The target is a lipocalin-like domain-containing protein from Burkholderiales.

Target sequence: MALAAAALVALATGCSGSEPRAEQFVGKWKSSRLATAPLHMHGNGEWEIRSADSQVMQYGLWQLEGQRMVWNIKIDGRLERDVNAIVSAGKNRFELRERDGSVTRFERLE

Starting nanobody (VHH), numbered sequentially along the chain: EVQLVESGGGVVQPGGSLRLSCVASRIDVKSIMLAWYRQTPGNQRDWLATIFTLGNTDYADSVKGRFTVSRDNAKNTVYLQMNSLRPEDTALYYCRDDIRGYWGQGTLVTVSS

Predicted complex (target, then binder):
């Protein structure tokens, strides 16, 4: 899109000093795709999805690479890497673009 | 690239049961955080249930106690067992790899007398 391309160039120049910081993502989050199972993101780079009874159901590592969130999960002895573009990030909300192009919204619970 | 194909949809009467299948290709199903969704016309896809890579499951309140997700690694398949079906369960049902973002094509379930 011509408009999006022009905006991206301007934002890229401005964004060099406003990259997302890891502290923005630390916390407990409600995903638009996992309505009952909150996502816990820890400052040490670990994440987990817990049941209502606090049982760990999924876990892995997360890190930032510029404007992208990188997920790593060890499944059956192999490392699976996934990368999502950060669409927006604020104190109480962030949005990621998934591989299929859809946007997943996360709202802070704590 | 993960491929998912749902099957098992059909027409059932209220109170009946149906088992849906989601067959995975090009990846072991045990490596998939697989979720079931459904969609009625004019509405967003609703999350129903997830089986996590570690084998734990979670369910939306609307189906808890009636629907059960299970996985058969030998057949590379995840199942959704639907019991005590109601007319409001009529929908197009999808499975999705929630880690990688791949959807199946959907299978239609119609609950009517």
């Amino acid at each position: 899109m011509a408009l999006a391309a022009a905006a991206l160039v301007a934002l890229a120049t401005g964004c060099s000093g406003s990259e997302p910081r890891a502290e923005q993502f630390v916390g407990k989050w409600k995903s638009s795709r996992l309505a009952t199972a909150p996502l816990h993101m820890h400052g040490n780079g670990e994440w987990e999805i817990r049941s209502a009874d606090s049982q760990v159901m999924q876990y892995g590592l997360w890190q930032l690479e510029g404007q992208r969130m990188v997920w790593n999960i060890k499944i059956d002895g192999r490392l699976e890497r996934d990368v999502n573009a950060i669409v927006s990030a604020g104190k109480n909300r962030f949005e990621l673009r998934e591989r299929d192009g859809s946007v997943t919204r996360f709202e802070r619970l704590e | 690239e993960v491929q998912l194909v749902e099957s098992g949809g059909g027409v059932v009467q209220p109170g009946g049961s149906l088992r849906l299948s989601c067959v995975a290709s090009r990846i072991d199903v045990k490596s998939i955080m697989l979720a079931w969704y459904r969609q009625t016309p004019g509405n967003q896809r609703d999350w129903l249930a997830t089986i996590f890579t570690l084998g734990n499951t979670d369910y939306a309140d609307s189906v808890k106690g009636r629907f059960t997700v299970s996985r058969d690694n030998a057949k590379n398949t995840v199942y959704l067992q639907m019991n005590s079906l109601r007319p409001e369960d009529t929908a197009l049902y999808y499975c999705r790899d929630d880690i990688r973002g791949y959807w199946g094509q959907g299978t239609l379930v119609t609950v009517s007398s």

All structures and outcomes here are computer predictions, and none was measured.

## Trial 1: Ile99Pro/Gly101Asn

Both mutations were in the binder's CDR3. The starting design had no reliable docking position, so neither old residue had contacts to assign. The variant underperformed in silico. It also failed to dock convincingly, leaving no structural explanation, and the starting design remained the template.

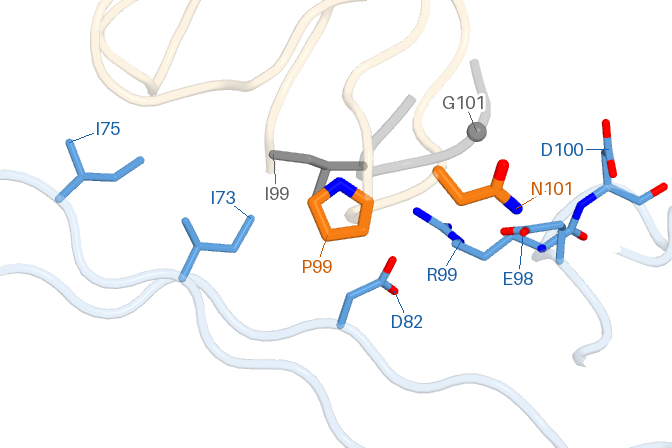
Ile99Pro/Gly101Asn near target Ile73, Ile75, Glu98 and Asp100, with old side chains in gray, new ones in orange and target residues in blue. Dashes in these pictures mark polar contacts in a single prediction; a bond that most other predictions lack is treated as absent in the text.

## Trial 2: Asp58Glu/Gly101Ser

Asp58 in CDR2 and Gly101 in CDR3 likewise had no known partners. With these mutations the modelled interaction got stronger, and the variant became the template.

A defined binding mode appeared. Glu58 hydrogen-bonded to target Thr36 and lay against target Ala37 and Met57, while Ser101 hydrogen-bonded to target Glu98 and touched target Arg99 and Asp100. Glutamate's longer reach, serine's hydroxyl or both may have helped seat the binder.

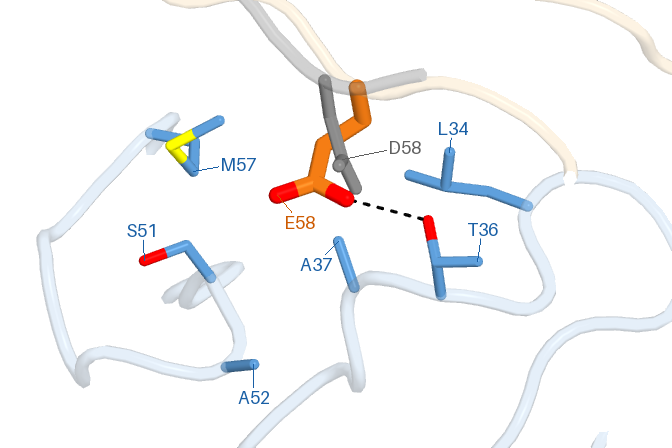
Asp58Glu with target Thr36, Ala37 and Met57.

## Trial 3: Ser31Leu/Tyr59Phe

Ser31 in CDR1 only grazed target Ile75, and Tyr59 in CDR2 only grazed target Thr36. The pair was computed to be favorable and was carried forward.

Leu31 packed against target Ile75 and Asp76, and Phe59 made a backbone hydrogen bond to target Thr36. Leucine plausibly covered the greasy isoleucine better than a small, polar serine could. The new hydrogen bond did not need the Phe59 ring, so any benefit from that mutation may have been indirect.

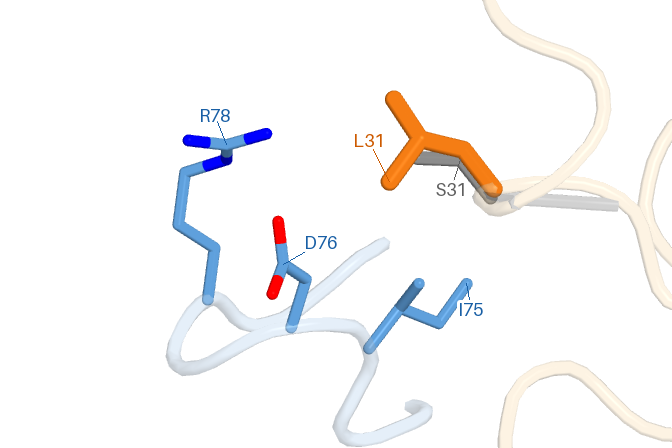
Ser31Leu with target Ile75, Asp76 and Arg78.

## Trial 4: Leu54Gly/Glu58Ala

Both positions were in CDR2. Leu54 brushed target Val56 and Met57, while Glu58 held its hydrogen bond to target Thr36 and its contacts with target Ala37 and Met57. This variant outperformed the template in silico by a wide margin and replaced it.

Gly54 made no lasting contact, Ala58 only skimmed target Leu34, Thr36, Ala37 and Met57, and binder Ile99 lost its packing on target Ile75. These losses do not explain the gain. Glycine may have eased the CDR2 turn, or alanine may have avoided the cost of burying a charge.

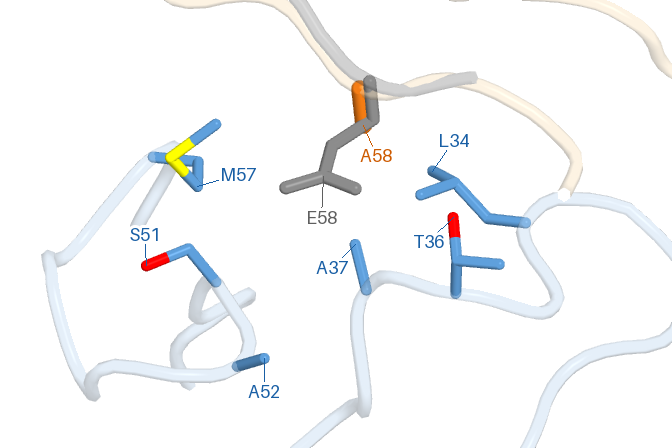
Glu58Ala with target Leu34, Thr36, Ala37 and Met57.

## Trial 5: Asp98Tyr/Ser101Glu

In the template's CDR3, Asp98 lightly touched target Arg33 and Glu98, and Ser101 now rested on target Asp100. The mutations were predicted to destabilize the complex and were dropped.

The binder docked differently. Tyr98 hydrogen-bonded to target Glu46 and packed on target Leu61, while Glu101 formed a salt bridge with target Lys74 and touched target Leu79. In the original arrangement, Glu101 would have sat beside the negatively charged target Asp100, which may have encouraged the move.

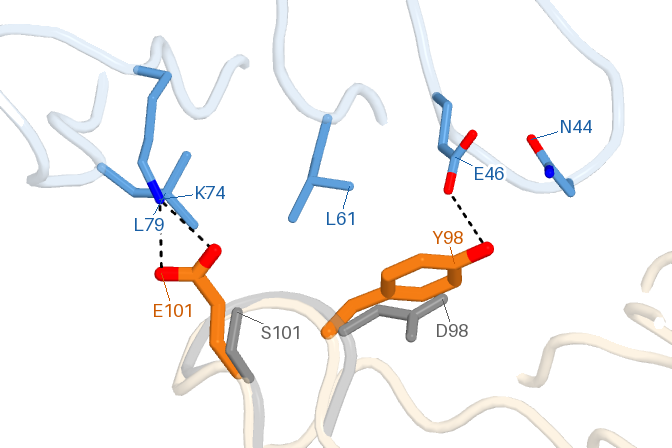
Asp98Tyr/Ser101Glu with target Glu46, Leu61, Lys74 and Leu79.

## Trial 6: Met33Pro/Ala58Asp

Met33 in CDR1 packed against target Gln58, and Ala58 sat loosely by target Leu34, Thr36, Ala37 and Met57. The modelled interaction became much weaker, so the template stayed.

No dependable complex emerged. Proline lacks methionine's reach and could have distorted the backbone, while aspartate brought charge to a largely nonpolar spot. Either could have been responsible.

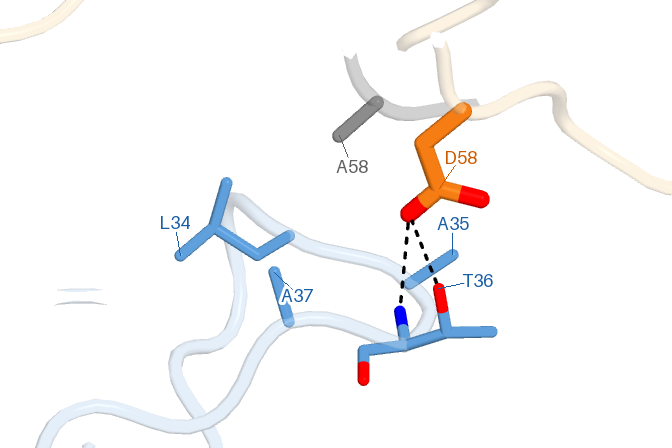
Ala58Asp with target Leu34, Ala35, Thr36 and Ala37.

## Trial 7: Leu31Asp/Asp98Ser

Leu31 lay against target Ile75 and Asp76, and binder Asp98 had slight contact with target Arg33 and Glu98. The combination was computed to be strongly unfavorable and was not kept.

The binder shifted to another position, where Asp31 had no consistent partner and Ser98 just reached target Asn44 and Leu61. A carboxylate is a poor match for an isoleucine flanked by an aspartate, although the loss of binder Asp98 may also have mattered.

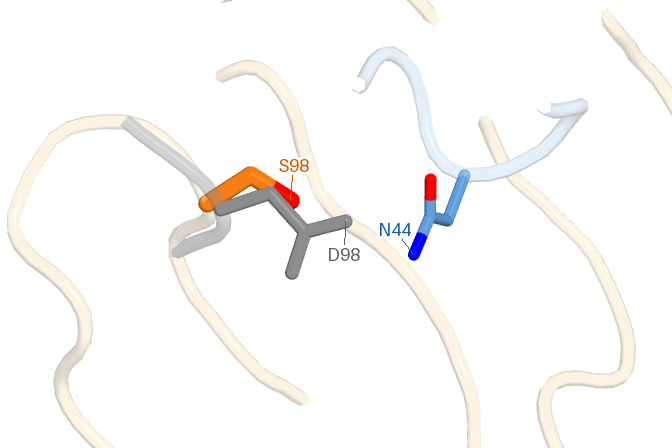
Asp98Ser with target Asn44.

## Trial 8: Leu31Phe/Arg96Tyr

Leu31 covered target Ile75 and Asp76. Arg96 in CDR3 formed salt bridges with target Glu98 and Asp100, while lying against target Arg33 despite their like charges. The variant fell far behind the template in silico and was discarded.

Phe31 packed on target Ile75 and Arg78, and Tyr96 packed on and hydrogen-bonded to target Arg33. Binder Trp47 gained a hydrogen bond to that arginine's backbone, and Ser101 moved from target Asp100 to Arg99. The salt bridges from position 96 were gone, and they were probably worth more than relief from the repulsion, though Phe31 may have shared the blame.

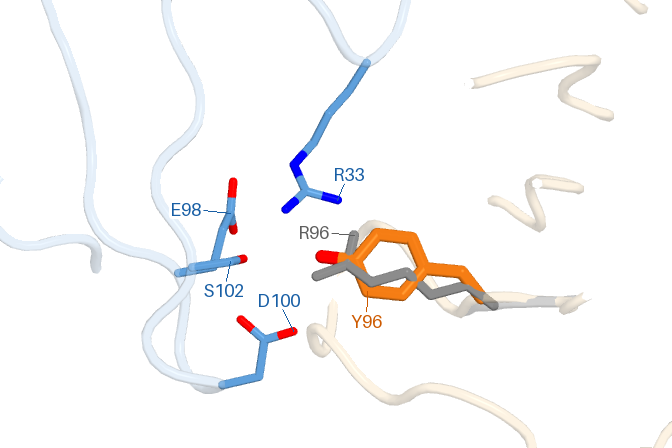
Arg96Tyr with target Arg33, Glu98 and Asp100.

## Trial 9: Leu31Tyr/Ala58Asp

The old residues were Leu31, on target Ile75 and Asp76, and Ala58, in light contact around target Thr36. Together the mutations were predicted to destabilize the complex severely, and neither was retained.

Tyr31 kept leucine's partners, and Asp58 hydrogen-bonded to target Thr36 and the backbone of target Ala37. Binder Asp98 gained a salt bridge with target Arg33, and binder Trp103 packed on target Asp100. However, Phe52 lost its contact with target Gln58, and Phe59 lost its backbone bond to target Thr36. The new polar contacts may have come at the price of a less well seated CDR2.

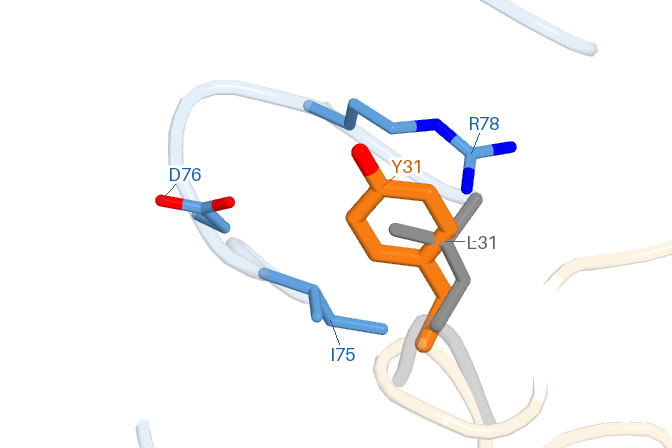
Leu31Tyr with target Ile75, Asp76 and Arg78.

## Trial 10: Thr50Ser/Asp98Ser

Thr50 in CDR2 made only glancing contact with target Leu34, as binder Asp98 did with target Arg33 and Glu98. The modelled interaction weakened sharply, leaving the template unchanged.

The variant had no credible binding mode, which such minor contacts do not explain. One or both residues may have supported the shape of the binder's own loops.

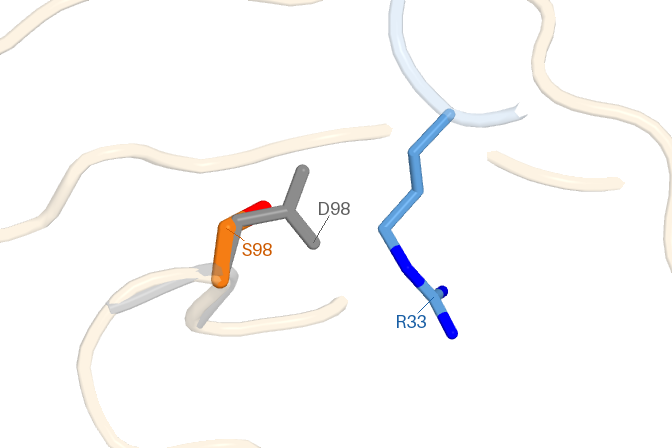
Asp98Ser with target Arg33.

## Trial 11: Phe59Pro/Arg100Gln

Phe59 supplied the backbone hydrogen bond to target Thr36, and Arg100 in CDR3 packed against target Glu80 and formed a salt bridge with it. The variant underperformed badly in silico and was set aside.

It could not be placed on the target with confidence. Proline restricts the backbone and has no amide hydrogen to donate, and neutral glutamine cannot form a salt bridge, so both anchors may have been compromised.

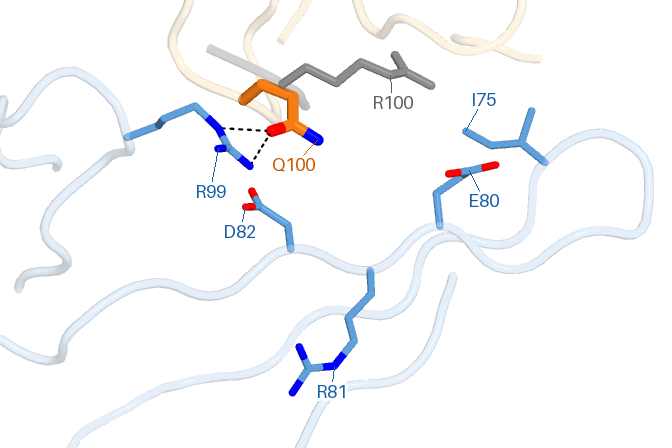
Arg100Gln with target Ile75, Glu80 and Asp82.

## Trial 12: Leu31Val/Arg100Tyr

Leu31 spanned target Ile75 and Asp76, while Arg100 paired with target Glu80. These mutations were computed to be highly unfavorable, and the template stood.

The shorter Val31 reached only target Ile75, and Tyr100 merely brushed target Glu80 and Arg99. Binder Trp47 gained a hydrogen bond to the backbone of target Arg33, apparently too little to offset the lost salt bridge and thinner packing.

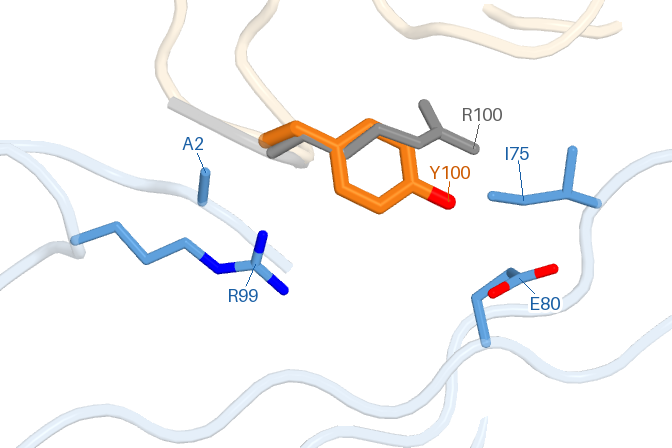
Arg100Tyr with target Ile75, Glu80 and Arg99.

## Trial 13: Met33Leu/Phe52Leu

Met33 rested on target Gln58, and Phe52 in CDR2 nestled among target Leu34, Ile49, Met57 and Gln58. A large loss of stability was predicted for the complex, so the pair was dropped.

No reliable docking position remained. Both replacements were still hydrophobic, which suggests that shape mattered too. Leucine is branched where methionine is slender, and it lacks phenylalanine's flat face.

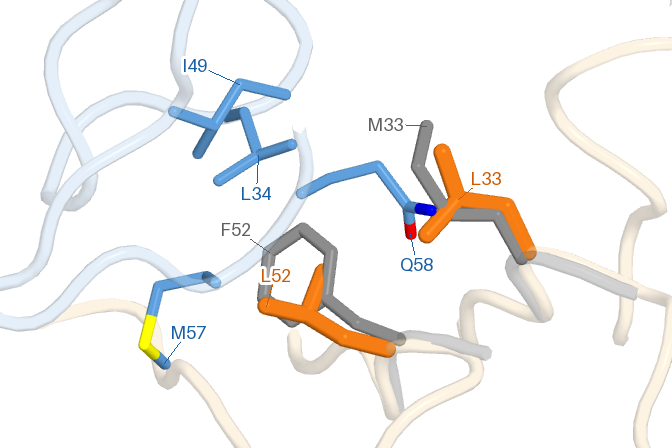
Met33Leu/Phe52Leu with target Leu34, Ile49, Met57 and Gln58.

## Trial 14: Phe52Leu/Asp98Asn

Phe52 occupied the patch around target Leu34 and Ile49, while binder Asp98 sat at the fringe of target Arg33 and Glu98. The modelled interaction was far weaker, and the template was kept.

Again the binder found no definite position. The recurrence of Phe52Leu pointed toward the missing ring, but every variant that replaced Asp98 had also fared worse, so the cause remained ambiguous.

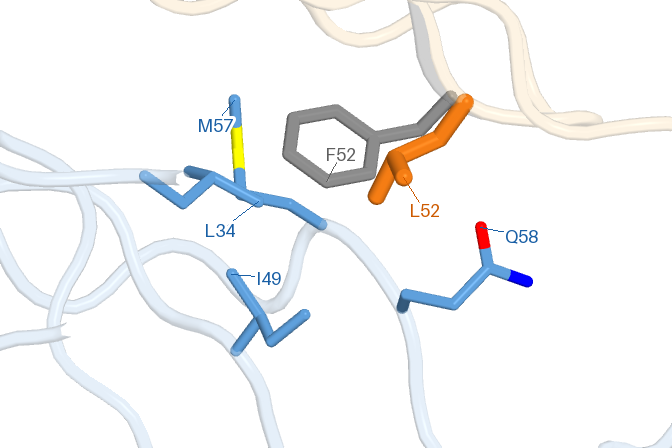
Phe52Leu with target Leu34, Ile49, Met57 and Gln58.

## Trial 15: Phe52Trp/Asn56Arg

Phe52 and its CDR2 neighbor Asn56 both leaned on target Met57, with the ring also touching target Leu34, Ile49 and Gln58. In silico, the variant underperformed by a large margin and was not adopted.

The complex was too uncertain to assign contacts. Tryptophan may have been too bulky for a site that suited phenylalanine, or the long, charged arginine may have sat poorly beside the methionine.

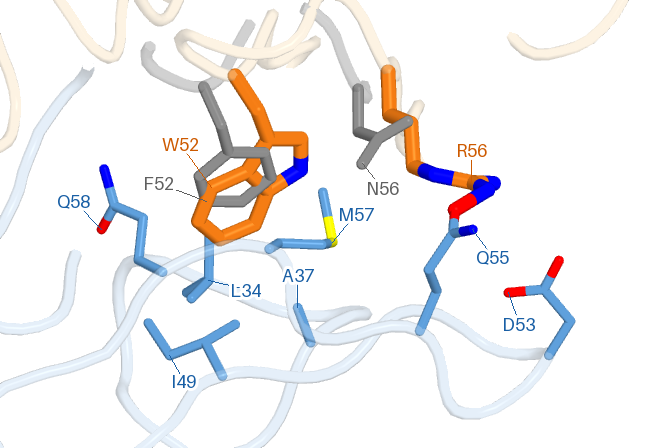
Phe52Trp/Asn56Arg with target Leu34, Ile49, Gln55, Met57 and Gln58.

## Trial 16: Thr50Gln/Phe52Pro

Thr50 skimmed target Leu34, part of the patch that Phe52 covered. The pair was computed to be very unfavorable and was discarded.

No trustworthy binding mode was found. Proline removed the ring and probably strained CDR2, while glutamine placed a longer polar group beside a hydrophobic surface.

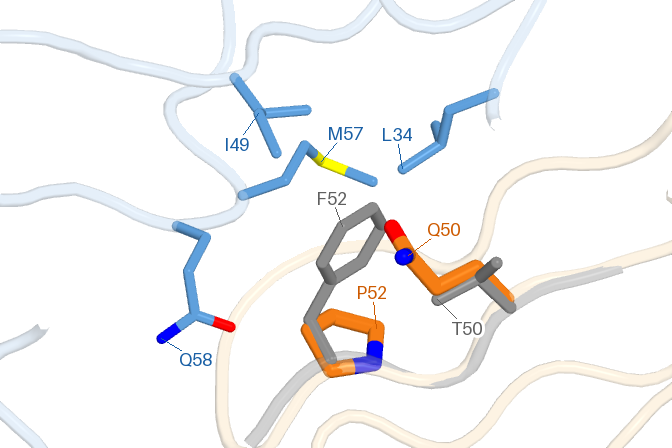
Thr50Gln/Phe52Pro with target Leu34, Ile49, Met57 and Gln58.

## The best design and what the predictions favor

The best design came from trial 4 and carried Ser31Leu/Leu54Gly/Asp58Ala/Tyr59Phe/Gly101Ser. It far outperformed the starting nanobody in silico and had a confidently predicted interface.

Final sequence: EVQLVESGGGVVQPGGSLRLSCVASRIDVKLIMLAWYRQTPGNQRDWLATIFTGGNTAFADSVKGRFTVSRDNAKNTVYLQMNSLRPEDTALYYCRDDIRSYWGQGTLVTVSS

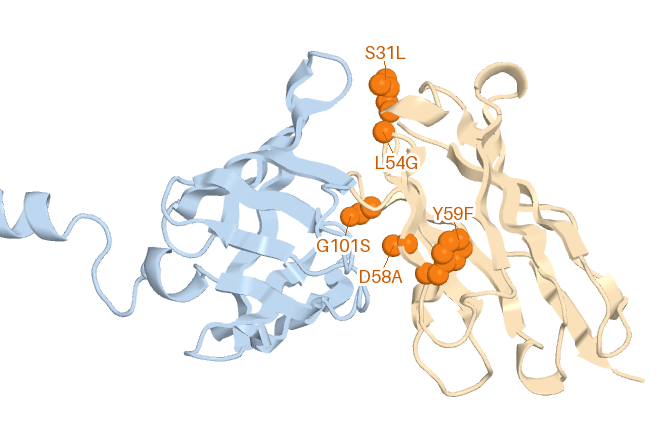
The whole final complex, with the target in pale blue, the binder in pale orange and side chains that differ from the start as orange spheres.

Every trial changed two residues, so preferences at single positions are inferences. The predictions favor closely fitted hydrophobic side chains: Phe52 on target Leu34, Ile49 and Met57, Leu31 on target Ile75, Ile99 on target Ile73, and Met33 against target Gln58. Framework Trp47, never mutated, lay along the target loop from Arg33 to Thr36. Hydrogen bonds linked binder Thr53 to target Gln58, the Phe59 backbone to target Thr36, and binder Trp103 to target Asp100.

Facing the target's acidic residues, the predictions favor positive charge, with Arg96 on target Glu98 and Asp100, and Arg100 on target Glu80. They also favor small residues at binder positions 54, 58 and 101, and keeping Thr50 and Asp98 despite their slight contacts.

Changes to avoid, going by the modelled outcomes, include resizing Phe52 or Leu31, neutralizing either arginine, adding acids at binder positions 31, 58 or 101, and placing proline in the binding loops. New hydrogen bonds or salt bridges did not rescue any variant that gave up the established ones.